Antibody mutations at the interface with Vps25

The target was vacuolar protein-sorting-associated protein 25 (Vps25) from Dictyostelium discoideum.

Target sequence: MSNQVFQFPPYYHKEPFFTIQPILNTRKKQFQMWQDLILQYCRYYKIYELDINESIKSNSVLFNNEKINRKLSREALKSIIDDIIENGFAEWVDKEKEKEKEKDKDNNNNNRVLIMWRKPDEWASLIYKWVADCGLLNTVLTVWEIQNGDDSKKQEFHQLNTTILMKSLKVLEKQSKCQTFSQDENVGVKFFSI

Starting antibody Fv, with VH and VL each numbered sequentially: VH: QVQLQESGPGLVKPSETLSLTCTVSGGSISWSTWTWIRQPPGKGLEWIGYIYYKGETEYNPSLKSRATISVDTSKNQFSLKLSSVTAADTAVYYCAREEIYMNPYGFSDAFDIWGQGTLVTVSS VL: AIQMTQSPSSLSASVGDRVTITCRASQGIRNVLGWYQQKPGKAPKLLIYAASSLQSGVPSRFAGRGSGTDFTLTISSLQPEDFATYYCLQDYNYPWTFGQGTKVEIK

A model of the two together, with the target as the first chain:
Amino acid sequence: MSNQVFQFPPYYHKEPFFTIQPILNTRKKQFQMWQDLILQYCRYYKIYELDINESIKSNSVLFNNEKINRKLSREALKSIIDDIIENGFAEWVDKEKEKEKEKDKDNNNNNRVLIMWRKPDEWASLIYKWVADCGLLNTVLTVWEIQNGDDSKKQEFHQLNTTILMKSLKVLEKQSKCQTFSQDENVGVKFFSI
Amino acid sequence: QVQLQESGPGLVKPSETLSLTCTVSGGSISWSTWTWIRQPPGKGLEWIGYIYYKGETEYNPSLKSRATISVDTSKNQFSLKLSSVTAADTAVYYCAREEIYMNPYGFSDAFDIWGQGTLVTVSS
Amino acid sequence: AIQMTQSPSSLSASVGDRVTITCRASQGIRNVLGWYQQKPGKAPKLLIYAASSLQSGVPSRFAGRGSGTDFTLTISSLQPEDFATYYCLQDYNYPWTFGQGTKVEIK
Repeated sequence: MSNQVFQFPPYYHKEPFFTIQPILNTRKKQFQMWQDLILQYCRYYKIYELDINESIKSNSVLFNNEKINRKLSREALKSIIDDIIENGFAEWVDKEKEKEKEKDKDNNNNNRVLIMWRKPDEWASLIYKWVADCGLLNTVLTVWEIQNGDDSKKQEFHQLNTTILMKSLKVLEKQSKCQTFSQDENVGVKFFSI
Repeated sequence: QVQLQESGPGLVKPSETLSLTCTVSGGSISWSTWTWIRQPPGKGLEWIGYIYYKGETEYNPSLKSRATISVDTSKNQFSLKLSSVTAADTAVYYCAREEIYMNPYGFSDAFDIWGQGTLVTVSS
Repeated sequence: AIQMTQSPSSLSASVGDRVTITCRASQGIRNVLGWYQQKPGKAPKLLIYAASSLQSGVPSRFAGRGSGTDFTLTISSLQPEDFATYYCLQDYNYPWTFGQGTKVEIK
């Protein structure tokens, strides 16, 4: 049995992959390839947030290929992340909270990014299907039970980031498929038949 | 060593759909761009289009209204469908892998691995 | 679409000759051009990528030059296995387009 590590695509070992390409059609392909790599890497390791400054400082293997001595610049990574956000697979986290970290002198205040290899509506569909399949419609579940309960252990949303989960439940609320409510420090949710 | 092999009917009637499959062996279809190219007998090469293994496509505008390229990663295959064929669609059809090459100013693409080609004749 | 014009359409040469084939793009494509060799009944084979870079396993008698709009493929000493049709391809902008080909025949 091979090692349980993420298998990087062949293009991760091509030096120009780490430099924003000057030809527009090549850059579009490059950004699509980076989006695919980032989303699959984060899915593999269950990484829901990236810190751009920390990723660069720590020489994260996702963005730094030591074998060929190439890494993304901060500017390149920000451009790639902006494209992923535009496509709906990521969003900035705590924009006003950037002040609590050392300011990034090379970029705007955005630094932490939420990674959504499934969009909230896709997570919503998976959660709703699971609730229906388990016979849990018209009962109350806690958010904790969805994330961490024994019944969800085999589901991809097991240990889902809470922000993404709440966004996903909001999608279901707008569809009249559930209602959330607070109970002390817990969030409960009731799923409805439609 | 990656190898490509085209398969499908060698004869297609006019107005019907030409359907070809390319099987990838000795390597994975994942993370790569896969291309169809054709060559009418005695003539030059025409790029049909590509598919990135996750489904993104680009087509030659001359064929875009009739061509569909698809991928099945579980079978390690990608396919071409060309609808409403005429005699002008008679050609040898090749599948190919697009490889990324480094240069000082960026990267370029080339077709480093080709299938053997399959002749498709459009005839009554 | 970018038009690729090869010249000549065919040529006759003897073993040992120096052969030069040209390819002209209808607009600037920097160095984003490949050269392919095709023998009868066979798939094309990549020779040169990025205008001048030799593909692994290709003999050093093949050399590519050029940038912008004007490109050449040179075979410095033609061998019996080099009698084939040669194509240039631009991968600068979609659709990818090939030149019409240059057939190199035995004199």

Every structure described here, and every gain, loss or tie in binding, was computed rather than measured.

The first design, VH Y50S, was predicted to perform on a par with the starting antibody. Tyr50 in CDR-H2 had only grazed the target's Lys29, and serine made no consistent contact. A hydrogen bond from VL Tyr94 to the same lysine also disappeared, at no evident cost. Tyrosine stayed.

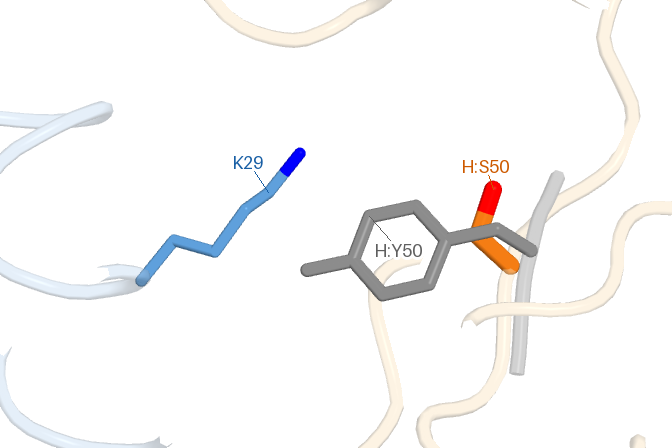
VH Y50S beside target Lys29, with the old side chain in gray, the new one in orange and the target in blue. Each close-up shows one of several predicted models, with close polar atoms joined by dashes; the description keeps to bonds found in a majority of the models.

With VL V32R, predicted engagement with the target remained steady. Valine in CDR-L1 had scarcely reached the target's Ile23, whereas arginine lay against it and hydrogen-bonded to target Thr26. However, salt bridges from VH Lys54 to target Asp36 and from VH Asp109 to target Lys29 were lost, perhaps offsetting the gain. The mutation was set aside.

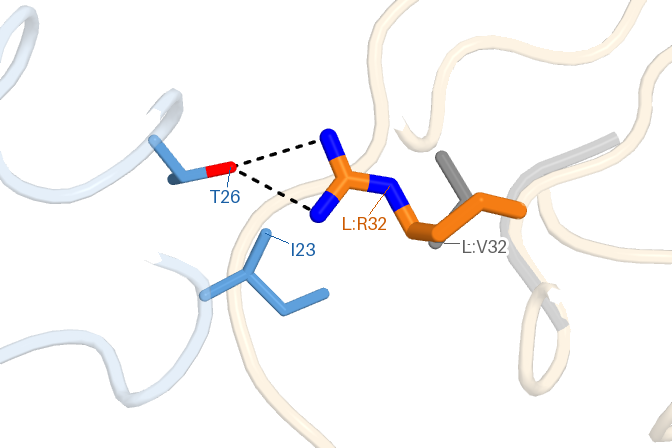
VL V32R with target Ile23 and Thr26.

VL V32H left the antibody's expected binding neither stronger nor weaker. Histidine also rested against target Ile23, and VH Tyr52 and Ile100 picked up contacts with target Gln32 and Lys29, respectively. Again salt bridges disappeared, this time from VH Lys54 to target Asp36 and from VH Glu99 to target Lys14. The starting antibody remained the best design so far.

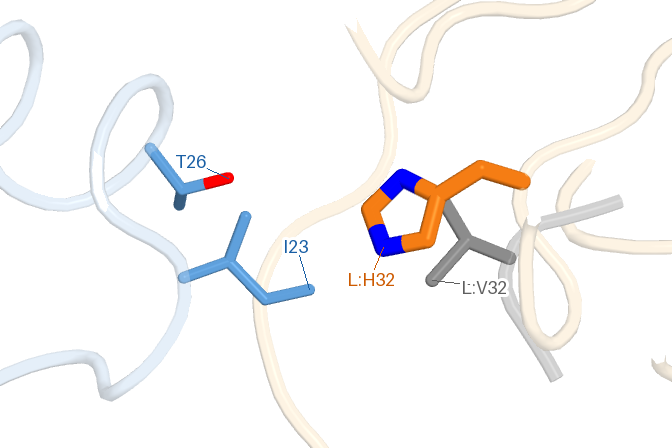
VL V32H with target Ile23 and Thr26.

The computed effect of VL V32Y on binding was favorable. Tyrosine packed against Ile23, a hydrophobic residue in a target loop, while VH Tyr52 added packing against target Tyr11. All three replacements had reached Ile23, but only tyrosine did so without losses elsewhere, which may explain its advantage. It was carried forward.

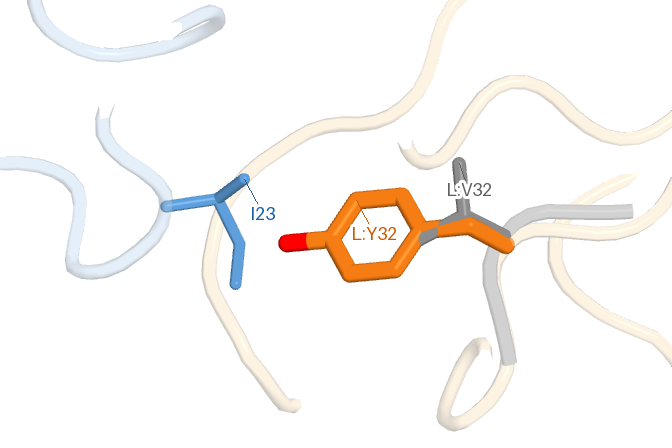
VL V32Y with target Ile23.

The VH S32W design was predicted to outperform the best design so far. Serine in CDR-H1 had made no lasting contact, while tryptophan reached Pro10 in a target helix. Aromatic faces pair well with proline rings, making this a plausible source of the gain. Trp32 was kept.

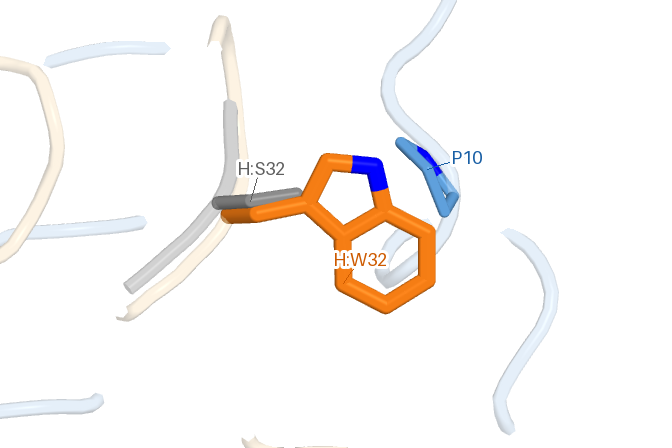
VH S32W with target Pro10.

With VH T33W, modelled engagement fell sharply. Threonine in CDR-H1 had only brushed Lys29 and Met33 on a target helix, and tryptophan pressed against both, as well as target Tyr11. Despite some gains elsewhere, VH Tyr52 lost its packing against target Tyr11 and Met33, and VH Tyr50 lost its contact with Lys29. The bulky indole probably crowded these neighbors, and the mutation was dropped.

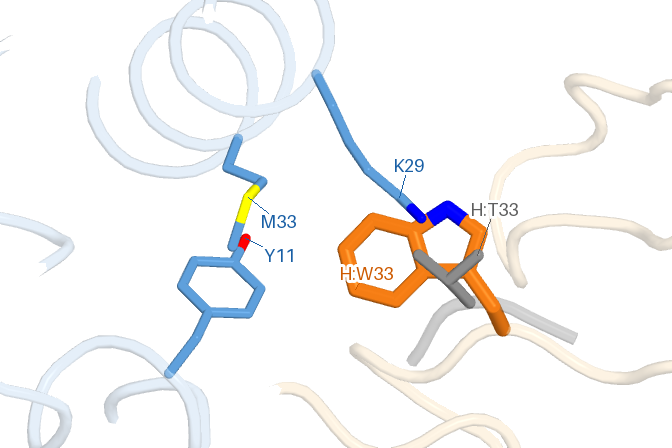
VH T33W with target Tyr11, Lys29 and Met33.

VH T33Y left predicted binding about level with the best design so far. Tyrosine lay against target Lys29 and Met33 and hydrogen-bonded to Gln32, while VH Glu58 gained a salt bridge to target Lys28. But VH Tyr52 again lost its packing against target Tyr11 and Met33, and VH Tyr53 lost a hydrogen bond to target Gln40. The trade appeared even, so threonine stayed.

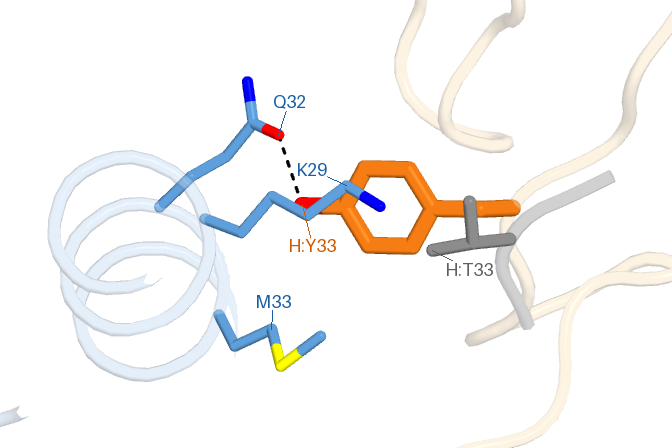
VH T33Y with target Lys29, Gln32 and Met33.

The effect of VH T33H on computed binding was beneficial. Histidine settled against target Lys29 and Met33 with the surrounding contacts intact. Its smaller ring seemed large enough to fill the space beside threonine without disturbing VH Tyr52, as tyrosine and tryptophan had. His33 joined VL Tyr32 and VH Trp32 in the best design so far.

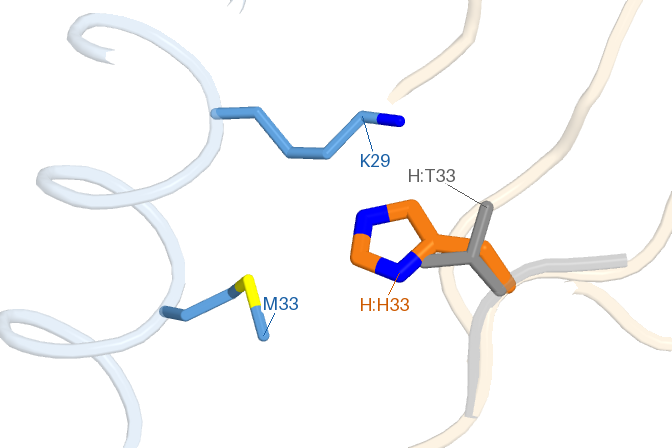
VH T33H with target Lys29 and Met33.

The VH M102V design was expected to perform about as well as the best design so far. Methionine in CDR-H3 had touched target Glu15 and Pro16, and the shorter valine held only Pro16. New contacts elsewhere, including hydrogen bonds from VH Glu56 to target Gln32 and from the VH Ile100 backbone to target Lys14, may have compensated. Valine was not adopted.

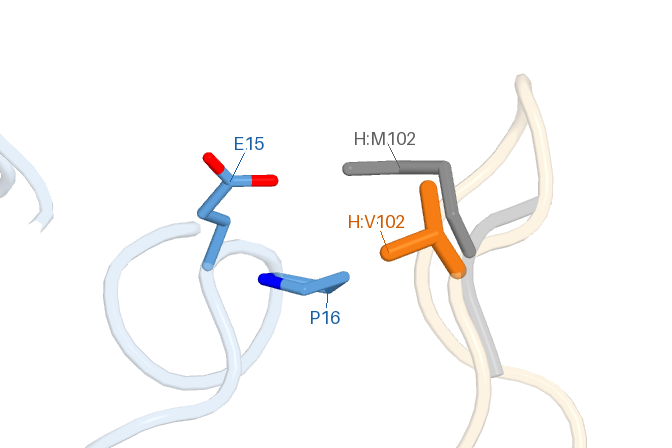
VH M102V with target Glu15 and Pro16.

With VH M102K, predicted engagement strengthened. Lysine preserved the packing against target Pro16, gave up that against Glu15 and brought its positive charge near the target's Arg70, normally an unfavorable pairing. These contacts did not explain the improvement, although attraction to the nearby acidic Glu15 may have contributed. Lys102 was carried forward.

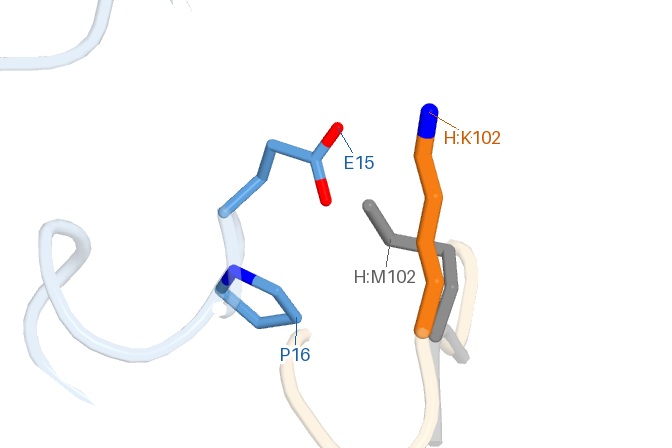
VH M102K with target Glu15 and Pro16.

VL Y92W made the antibody a weaker binder in the predictions. Both rings at this CDR-L3 position leaned on target Ile23. Elsewhere, VH Ile100 lost its packing against target Lys14, while VH Lys54 and Glu56 gained polar contacts with target Asp36 and Gln32. The contacts offered no clear cause for the decline, and tyrosine was retained.

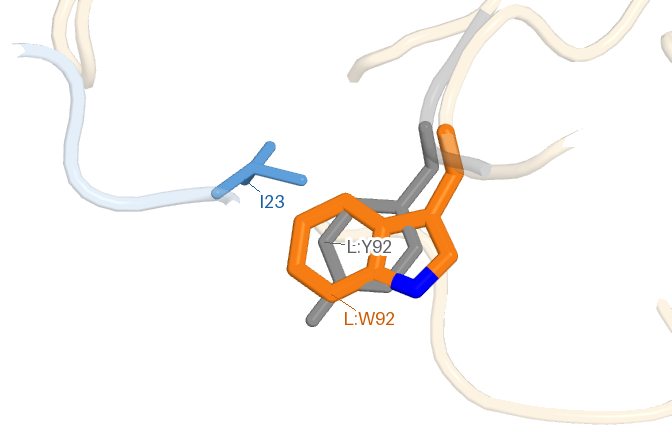
VL Y92W with target Ile23.

The modelled effect of VH F107M on binding was slightly favorable. Like phenylalanine, methionine in CDR-H3 nestled among target Pro16, Gln21 and Thr26 and made a backbone hydrogen bond to Gln21. It exchanged contact with target Gln30 for Phe17, and VH Ile100 gained a backbone hydrogen bond to target Lys14. A flexible side chain may have reached the hydrophobic Phe17 more easily than a rigid ring. Met107 was kept.

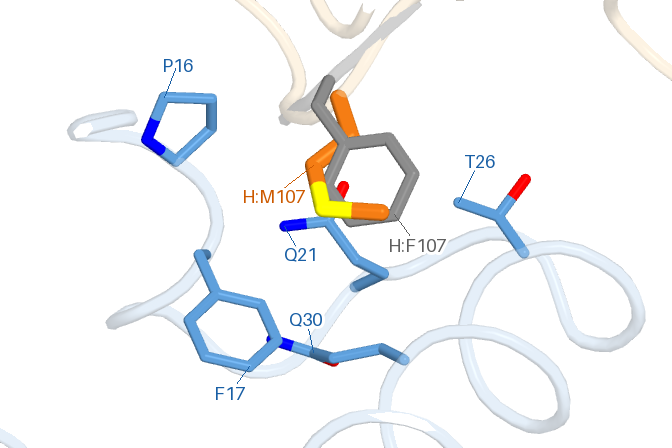
VH F107M with target Pro16, Phe17, Gln21, Thr26 and Gln30.

The VH Y52I design was predicted to perform far worse than the best design so far. Tyr52 in CDR-H2 had hydrogen-bonded to target Tyr11 and Asp36 while packing against both and Met33. Isoleucine, with neither ring nor hydroxyl, touched only target Gln32. Hydrogen bonds from VH Tyr53 to target Gln40 and from VL Tyr94 to target Lys29 went too, and new contacts from VH Lys54 and Glu56 apparently could not make up the loss. Tyrosine stayed.

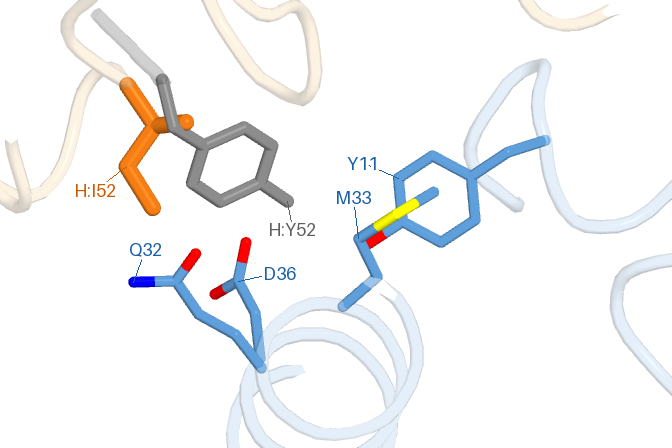
VH Y52I with target Tyr11, Gln32, Met33 and Asp36.

With VH W31Y, computed engagement held steady. Tryptophan in CDR-H1 had spread across target Phe6, Pro9, Pro10, Tyr11, Asp36, Leu37 and Gln40. Tyrosine let go of Phe6, Pro10 and Leu37, and VH Tyr53 lost its hydrogen bond to Gln40. The tie suggested that a smaller aromatic ring could cover the essential part of this patch, but Trp31 remained in place.

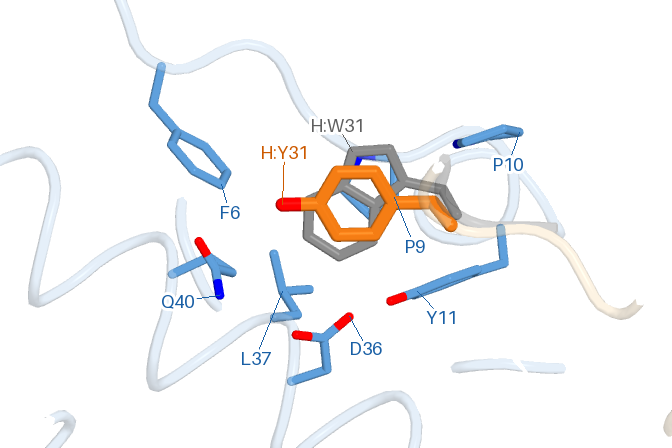
VH W31Y with target Phe6, Pro9, Pro10, Tyr11, Asp36, Leu37 and Gln40.

VH K102Y made the antibody neither more nor less potent in predicted binding. In the best design so far, Lys102 now formed a salt bridge with target Glu15, besides touching Pro16 and lying near Arg70. Tyrosine only skimmed Pro16, and VH Met107 lost contact with target Phe17. Relief from repulsion by Arg70 may have balanced those losses. Lysine was retained.

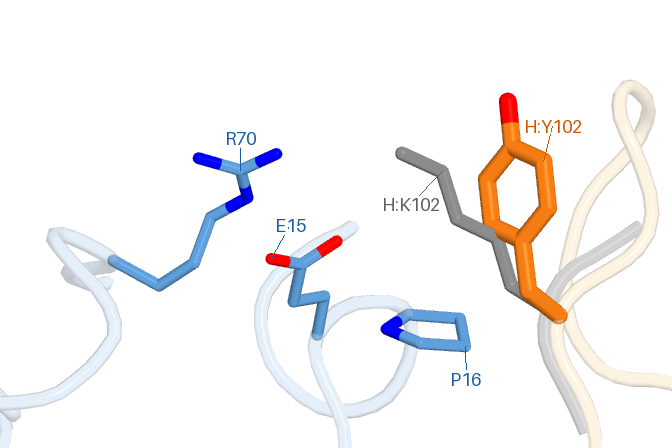
VH K102Y with target Glu15, Pro16 and Arg70.

The best design overall combined VL V32Y with VH S32W, T33H, M102K and F107M. It was predicted to bind far better than the starting antibody, and its interface was modelled with confidence.

Final sequence: VH: QVQLQESGPGLVKPSETLSLTCTVSGGSISWWHWTWIRQPPGKGLEWIGYIYYKGETEYNPSLKSRATISVDTSKNQFSLKLSSVTAADTAVYYCAREEIYKNPYGMSDAFDIWGQGTLVTVSS VL: AIQMTQSPSSLSASVGDRVTITCRASQGIRNYLGWYQQKPGKAPKLLIYAASSLQSGVPSRFAGRGSGTDFTLTISSLQPEDFATYYCLQDYNYPWTFGQGTKVEIK

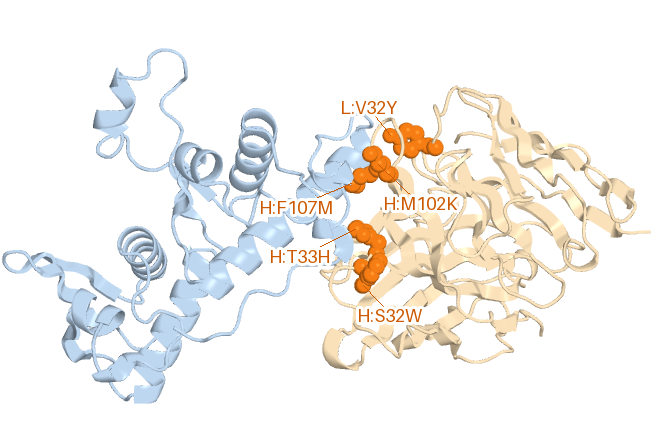
The final complex, with Vps25 in pale blue, the antibody in pale orange and side chains that differ from the start as orange spheres.

Taken together, the predictions favored aromatic side chains that reached the target without displacing their neighbors. VH Tyr52 appeared central, supplying a ring and a hydroxyl to target Tyr11 and Asp36, with VH Tyr53 bonding to Asp36 and Gln40 alongside it. The patch around target Pro9 and Pro10 suited tryptophan or tyrosine at VH 31 and tryptophan at VH 32. Target Lys29 and Met33 suited a compact histidine at VH 33, and target Ile23 suited tyrosines at VL 32 and 92.

In CDR-H3, the predictions favored lysine at VH 102 near target Glu15 and Pro16, though tyrosine tied with it, and slightly preferred methionine at VH 107. Acidic residues met the target's lysines, VH Glu98 and Asp109 pairing with Lys29 and VH Glu99 with Lys14, although these positions were never varied. The mutations to avoid were isoleucine at VH 52, tryptophan at VH 33 and, less severely, tryptophan at VL 92.